Researcher: The target is centromere protein K from Archelosauria, possibly one domain of it: MKNSVHLVLFLPFSLQHLLKDDLDSVLSAVQSKNKSLEEDLKRAFNEQQKKILQLKIYKKKLLTALGKFLEEHFPSPEKGGSKKKSQNSSLFLTSLTNILVDKSVSTPHEPYVPIDDSFWPPYLELLLRHGIAQRHPENPDRIRLEAFHE

The starting minibinder is: MDDLERIFKSFMKTLRNPNSSVEEFQEAFDKAFEEFFKYFEDSNKKDDEEYPEEVISFFAFMLKMILKL

Co-folded model of the target and the binder:
Amino acid sequence: MKNSVHLVLFLPFSLQHLLKDDLDSVLSAVQSKNKSLEEDLKRAFNEQQKKILQLKIYKKKLLTALGKFLEEHFPSPEKGGSKKKSQNSSLFLTSLTNILVDKSVSTPHEPYVPIDDSFWPPYLELLLRHGIAQRHPENPDRIRLEAFHE
Amino acid sequence: MDDLERIFKSFMKTLRNPNSSVEEFQEAFDKAFEEFFKYFEDSNKKDDEEYPEEVISFFAFMLKMILKL
């Protein structure tokens, strides 16, 4: 174990300078490689963030298109932004679905929404029957978006 | 009925490809929606009251697929 130190001490002075130059060259190469890797990692992270944002925007566009499809095929009571204070308390099917989706996405730990008079019973039954929504097991006056597990 | 199945199978083919880019994925969704809307426009949807069942089934399917994104 002692022989490694003695071997280095007996190297000629010119050989020690060459060893130092080799070590400096290796250090420079490692530093250059590390800088290149940092740039590559930053680029990959930025591309991943861009993909996540694009998917979020696209998901919203698809839900909007699906909502317009529902409005075309199911009767619409007068929507929010009503011109009059009429007693139109029934929600459009797409509005009811959006409430459940928004709750499930924004507060996944508390996905249940209380049923009130704006929940038109025929539309509520459609959502339950087709497995889009489910009732709370202990409080039938609360519903949530179905958990789509596969 | 065969047209809906064809549209669905084409969409699932892209969705199942693990190497699909974000752009290919978005294109598949745009194409599927365009074809589904066209199918329901071409169908005589004003002719029958049974239309709501097929429409709600399509809605349930598409909602499920979107939320899995």

Modeller: Every structure and outcome here is predicted, and none is measured.

Researcher: What does the binder mutation L63S do?

Modeller: Leu63, in helix 4, has no assignable contacts, because the starting design has no reliable placement on the target. Predicted affinity falls. The mutant cannot be placed either, so contacts offer no explanation.

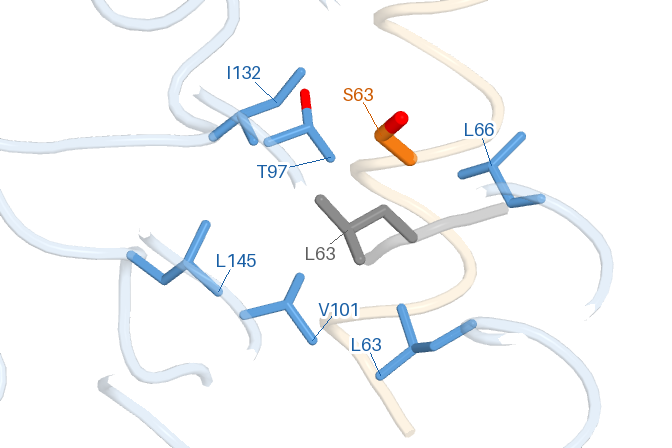
L63S near target Leu66, Thr97 and Ile132, with the old side chain gray, the new one orange and target residues blue. Each close-up shows one of several predicted models, with close polar atoms joined by dashes; the text goes by what most predictions agree on, which may be fewer bonds.

Researcher: And E54Y/K64R/K68R, also made on the starting design?

Modeller: These helix 4 residues likewise lack defined partners. Predicted binding is stronger, making this the best design so far. Arg64 rests against target Phe148, Arg68 grazes target Phe148, His149 and Glu150, and Tyr54 finds no consistent partner. Arginine's flat end may suit the aromatic ring, but no single mutation can be credited.

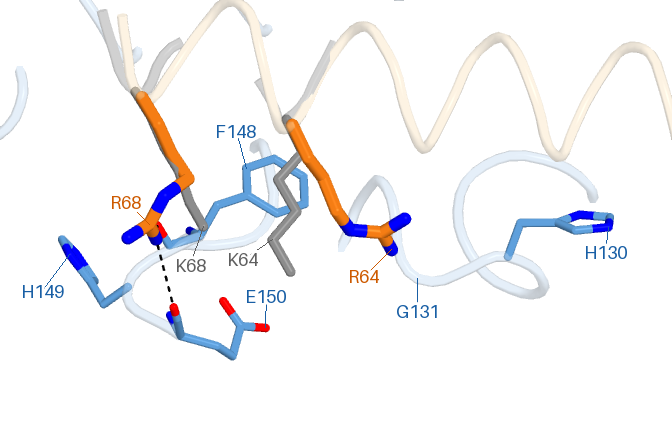
K64R/K68R near target Phe148, His149 and Glu150.

Researcher: What does adding Q26S do?

Modeller: Gln26, in helix 2, lies against target Tyr58 and makes a backbone hydrogen bond with it. Predicted affinity falls sharply. The binder's placement becomes uncertain, perhaps because serine is too short to cover the ring.

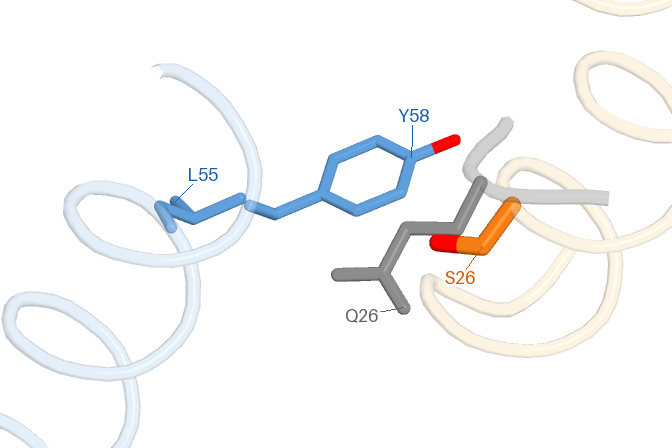
Q26S overlaid on the earlier pose, beside target Leu55 and Tyr58.

Researcher: How about F59L, in helix 4?

Modeller: Phe59 touches target Leu66, Leu70 and Ile132. The mutant comes out behind in the prediction. It has no dependable pose, and leucine probably fills this hydrophobic patch less fully.

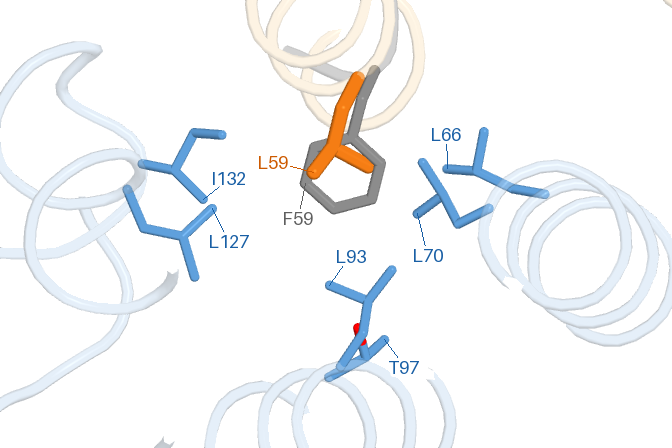
F59L among target Leu66, Leu70 and Ile132.

Researcher: And the same exchange in helix 2, F40L?

Modeller: Phe40 meets target Phe69 and His73, with a backbone hydrogen bond to the latter. Predicted binding is weaker. Leucine holds no lasting contact, and the binder shifts, gaining contacts with target Lys50, Lys51 and Phe74 while losing some with Tyr58, Ala65 and Leu66. A large ring may help seat this helix.

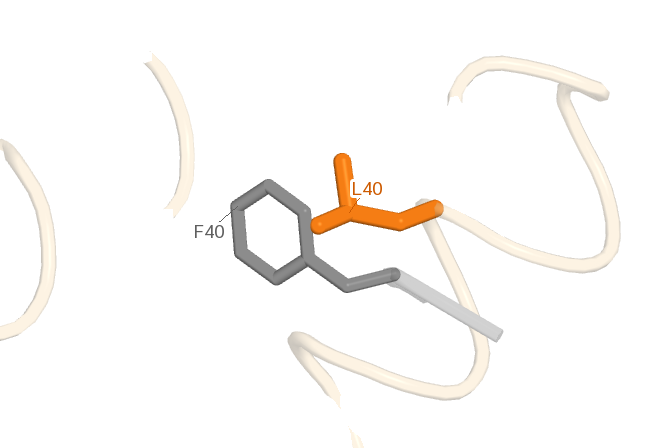
F40L, with the old binder overlaid on the new pose.

Researcher: What happens with D30P/V55P/F58W?

Modeller: Asp30 hydrogen-bonds to target Tyr58, Val55 touches target Phe69, His73 and Phe74, and binder Phe58 also meets that Phe69. The combination is predicted to destabilize the complex greatly. No clear pose remains. Prolines could disrupt both helices, though their effect cannot be separated from the tryptophan's.

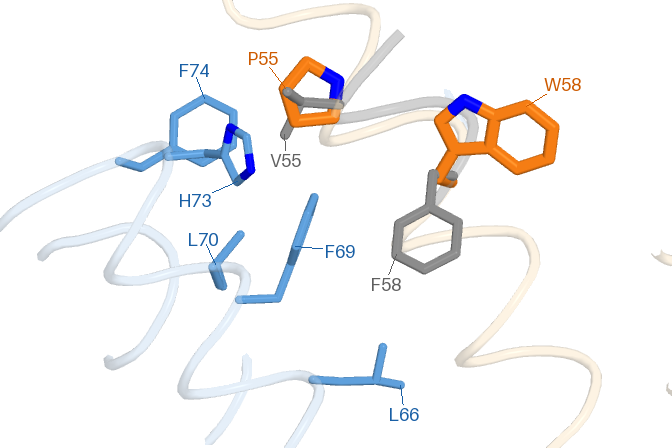
V55P/F58W near target Phe69, His73 and Phe74.

Researcher: What about a larger ring, F40W?

Modeller: Phe40 again starts against target Phe69 and His73. Predicted affinity is essentially unchanged, so phenylalanine stays. Tryptophan keeps the Phe69 contact that leucine loses, suggesting that this aromatic pairing matters more than reaching His73.

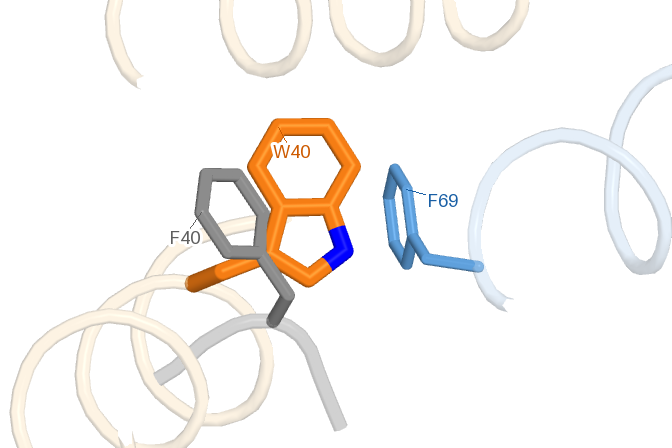
F40W beside target Phe69, with the old binder overlaid on the new pose.

Researcher: How does F33L fare?

Modeller: Phe33, in helix 2, contacts target Leu62, Ala65 and Leu66. Predicted binding weakens. The pose becomes unreliable, possibly because leucine covers less of this nonpolar surface.

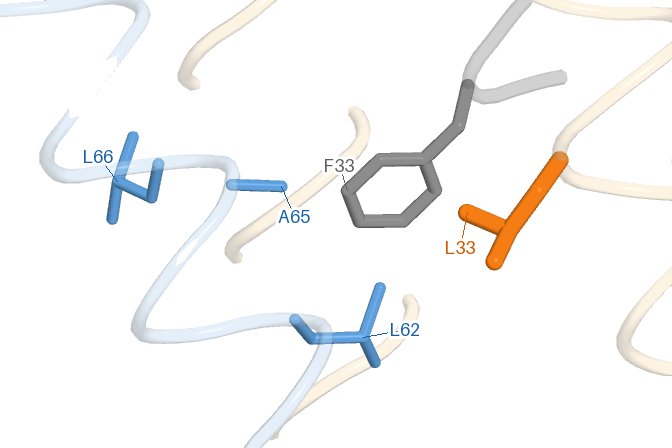
F33L beside target Leu62, Ala65 and Leu66.

Researcher: And L69F, at the binder's tail?

Modeller: Leu69 only brushes target Lys59 and Leu62. The prediction is about level, and leucine is retained. The new ring lies against target Leu55 and Lys59, but binder Asp30 loses its hold on target Tyr58, so gains and losses may cancel.

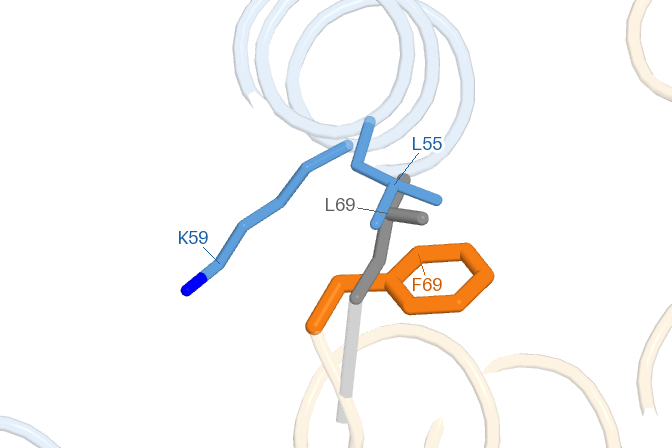
L69F near target Leu55 and Lys59, with the old binder overlaid on the new pose.

Researcher: What does L63Q do?

Modeller: Binder Leu63 now sits against target Leu66 and Ile132. Predicted affinity falls steeply. The mutant has no settled placement. Glutamine, like serine earlier, is probably too polar for these hydrophobic neighbours.

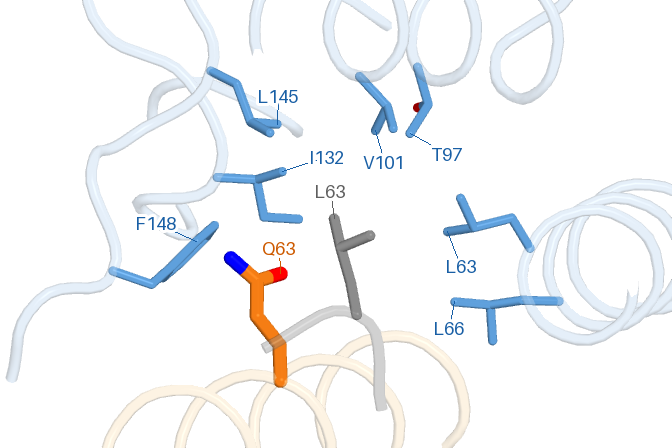
L63Q overlaid on the earlier pose, near target Leu66 and Ile132.

Researcher: What about F25K?

Modeller: Phe25, in helix 2, has no regular target partner. The mutant comes out ahead in the prediction and becomes the best design so far. Lysine has no partner either, although binder Phe37 gains contact with target Ala65, and binder Leu69 with target Lys59. The benefit seems indirect, perhaps because lysine suits an exposed position.

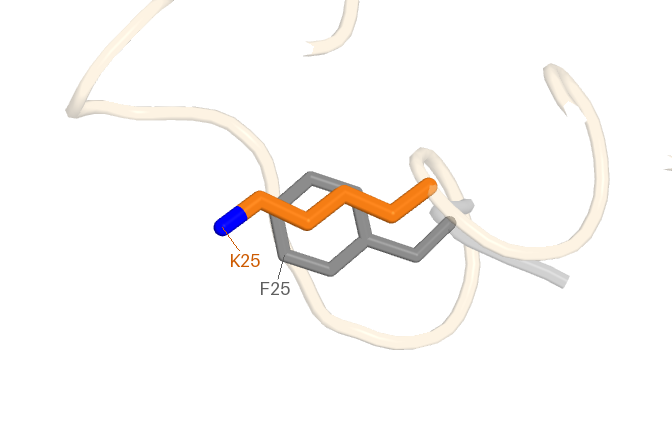
The binder's F25K mutation in close-up.

Researcher: With Lys25 in place, what does D30W do?

Modeller: Asp30, in helix 2, touches and hydrogen-bonds to target Tyr58. Predicted binding is much weaker. No trustworthy pose emerges, and tryptophan's bulk may crowd this edge of the interface.

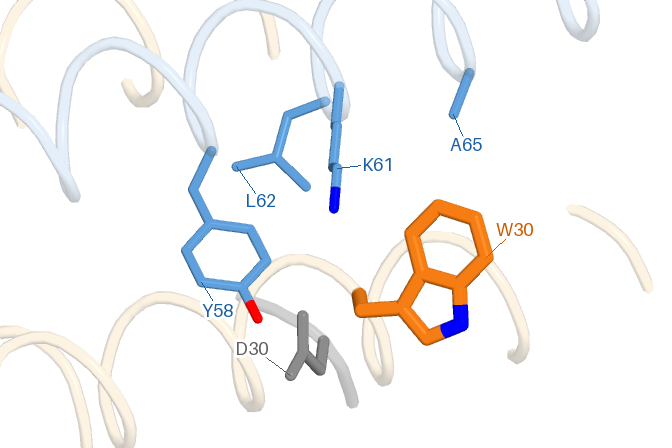
D30W near target Tyr58, Lys61 and Leu62.

Researcher: And Y51H/A60Y/R64H, all in helix 4?

Modeller: Tyr51 hydrogen-bonds to target His73, Ala60 touches target His130 and Ile132, and Arg64 now bonds to the target backbone at His130 and Gly131. This mutant comes out far behind in the prediction. Its placement is unresolved. The shorter histidines may miss those bonds, or the new tyrosine may fit poorly.

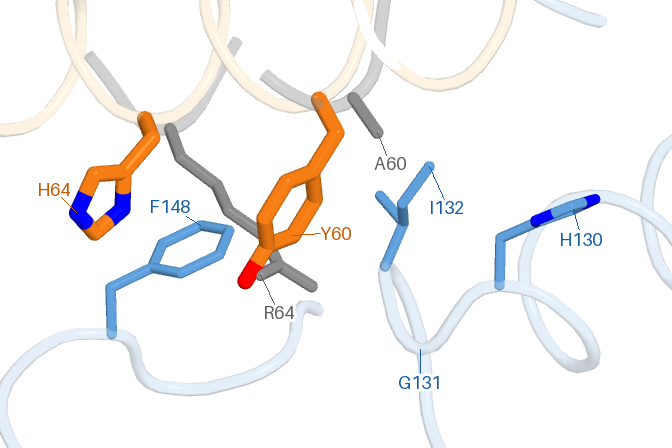
A60Y/R64H near target His130, Gly131 and Ile132.

Researcher: How does F40H/P52Q/V55L compare?

Modeller: Phe40 meets target Phe69, Pro52 meets target Pro75, and Val55 sits among target Phe69, His73 and Phe74. Predicted affinity falls a long way. Leu55 keeps valine's partners, but His40 and Gln52 scarcely reach the target, and binder Tyr51 loses its hydrogen bond. Looser packing around the aromatic patch is plausible, with no one mutation identifiable as the cause.

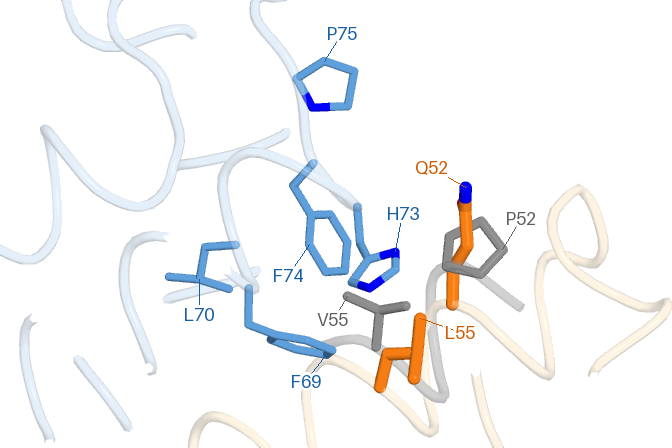
P52Q/V55L near target Phe69, His73, Phe74 and Pro75.

Researcher: What happens with A60K?

Modeller: Ala60 contacts target His130 and Ile132. Predicted affinity rises greatly, giving a new best design so far. Lysine keeps both partners, reaches target Phe148 and hydrogen-bonds to the His130 backbone. Binder Phe59 also gains target Leu127, though Asp30 loses its hydrogen bond. Lysine's flexible chain probably packs along the surface while its amine reaches a carbonyl, a fit that alanine or a rigid tyrosine may not achieve.

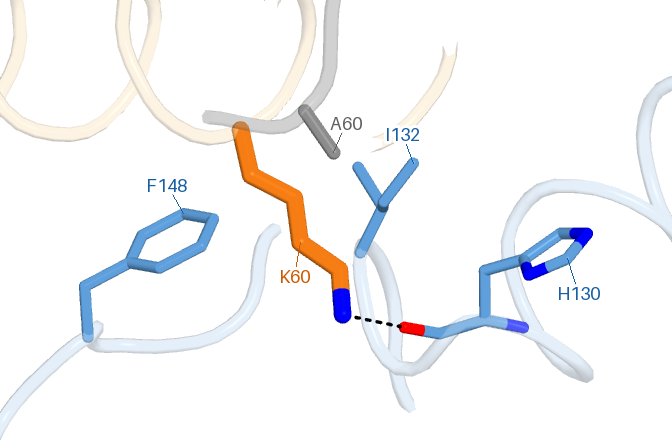
A60K beside target His130, Ile132 and Phe148.

Researcher: What does L69F do on this background?

Modeller: Leu69 now rests against target Leu55, Tyr58 and Lys59. The mutation is predicted to destabilize the complex. Phenylalanine keeps the first two partners but trades packing against Lys59 for a backbone hydrogen bond. A ring may be neutral where leucine is loosely held, yet costly once it fits snugly.

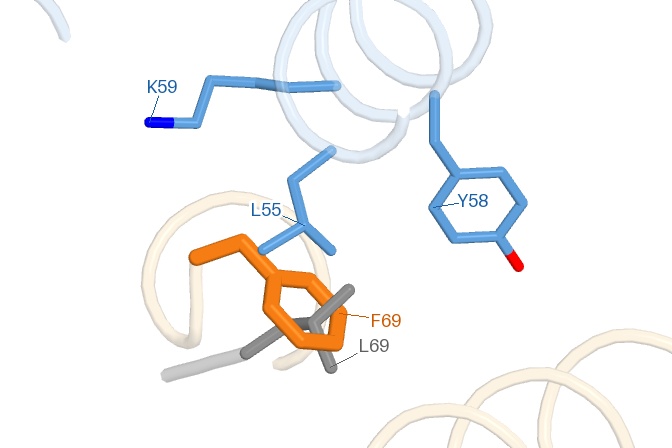
L69F beside target Leu55, Tyr58 and Lys59.

Researcher: And M62L?

Modeller: Met62, in helix 4, touches target Leu62 and Leu66. Predicted binding is weaker. The new side chain keeps target Leu66 but exchanges target Leu62 for Phe69. Unbranched methionine may follow this surface better.

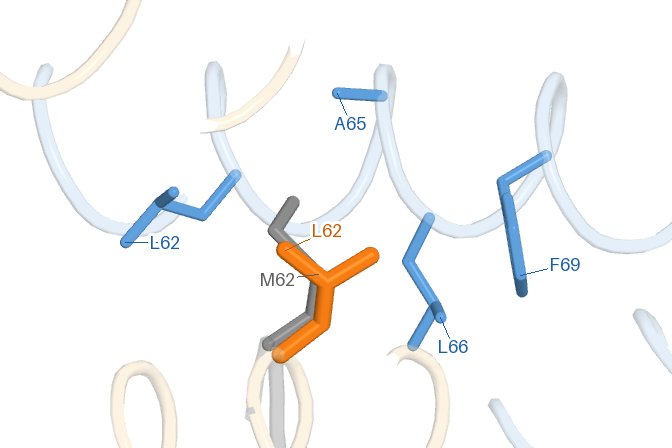
M62L near target Leu62, Leu66 and Phe69.

Researcher: What about L63F/L67I/R68L?

Modeller: All three helix 4 residues touch target Phe148, and Arg68 hydrogen-bonds to its backbone. Binder Leu63 also meets target Leu66, and Leu67 meets target Leu145. The mutant lands far behind in the prediction. Phe63 instead contacts target Thr97, Ile132 and Leu145, Ile67 keeps its partners, and Leu68 packs without the hydrogen bond. The lost bond and the extra bulk at position 63 could both contribute.

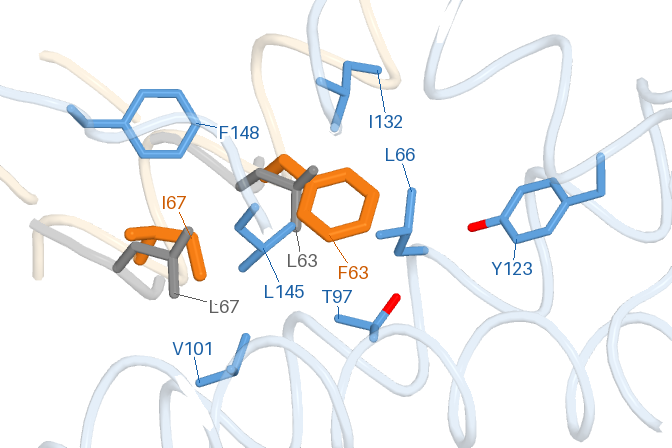
L63F/L67I near target Thr97, Ile132, Leu145 and Phe148.

Researcher: Which design is best overall?

Modeller: The one carrying F25K/E54Y/A60K/K64R/K68R, with a confidently modelled interface and much stronger predicted binding than the start: MDDLERIFKSFMKTLRNPNSSVEEKQEAFDKAFEEFFKYFEDSNKKDDEEYPEYVISFFKFMLRMILRL

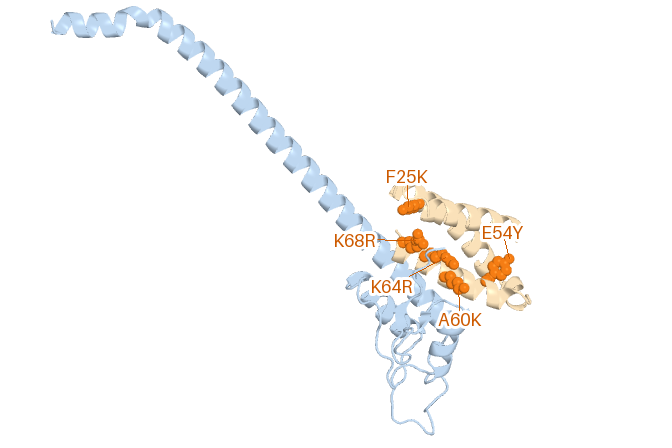
The final complex, with the target pale blue, the binder pale orange and side chains that differ from the start as orange spheres.

Researcher: What does this target want from a binder?

Modeller: The predictions favor a hydrophobic face on binder helix 4: aromatic Phe59 in the pocket around target Leu66, Leu70 and Ile132, with flexible Met62 and nonpolar Leu63 nearby. At one end, the target's Phe69, His73 and Phe74 patch takes binder Val55, hydrogen-bonding Tyr51 and a large ring at position 40. At the other, long basic side chains at binder positions 60, 64 and 68 lie against target Phe148, with Lys60 and Arg68 also bonding to the target backbone.

They also favor keeping binder Gln26 and Leu69 against target Tyr58, along with Lys25 and Phe33, although neither of those is a steady contact in the final model. They disfavor polar residues at binder position 63, leucine at 33, 40, 59 or 62, serine at 26, tryptophan at 30 and, less certainly, prolines in the middle of the contacting helices.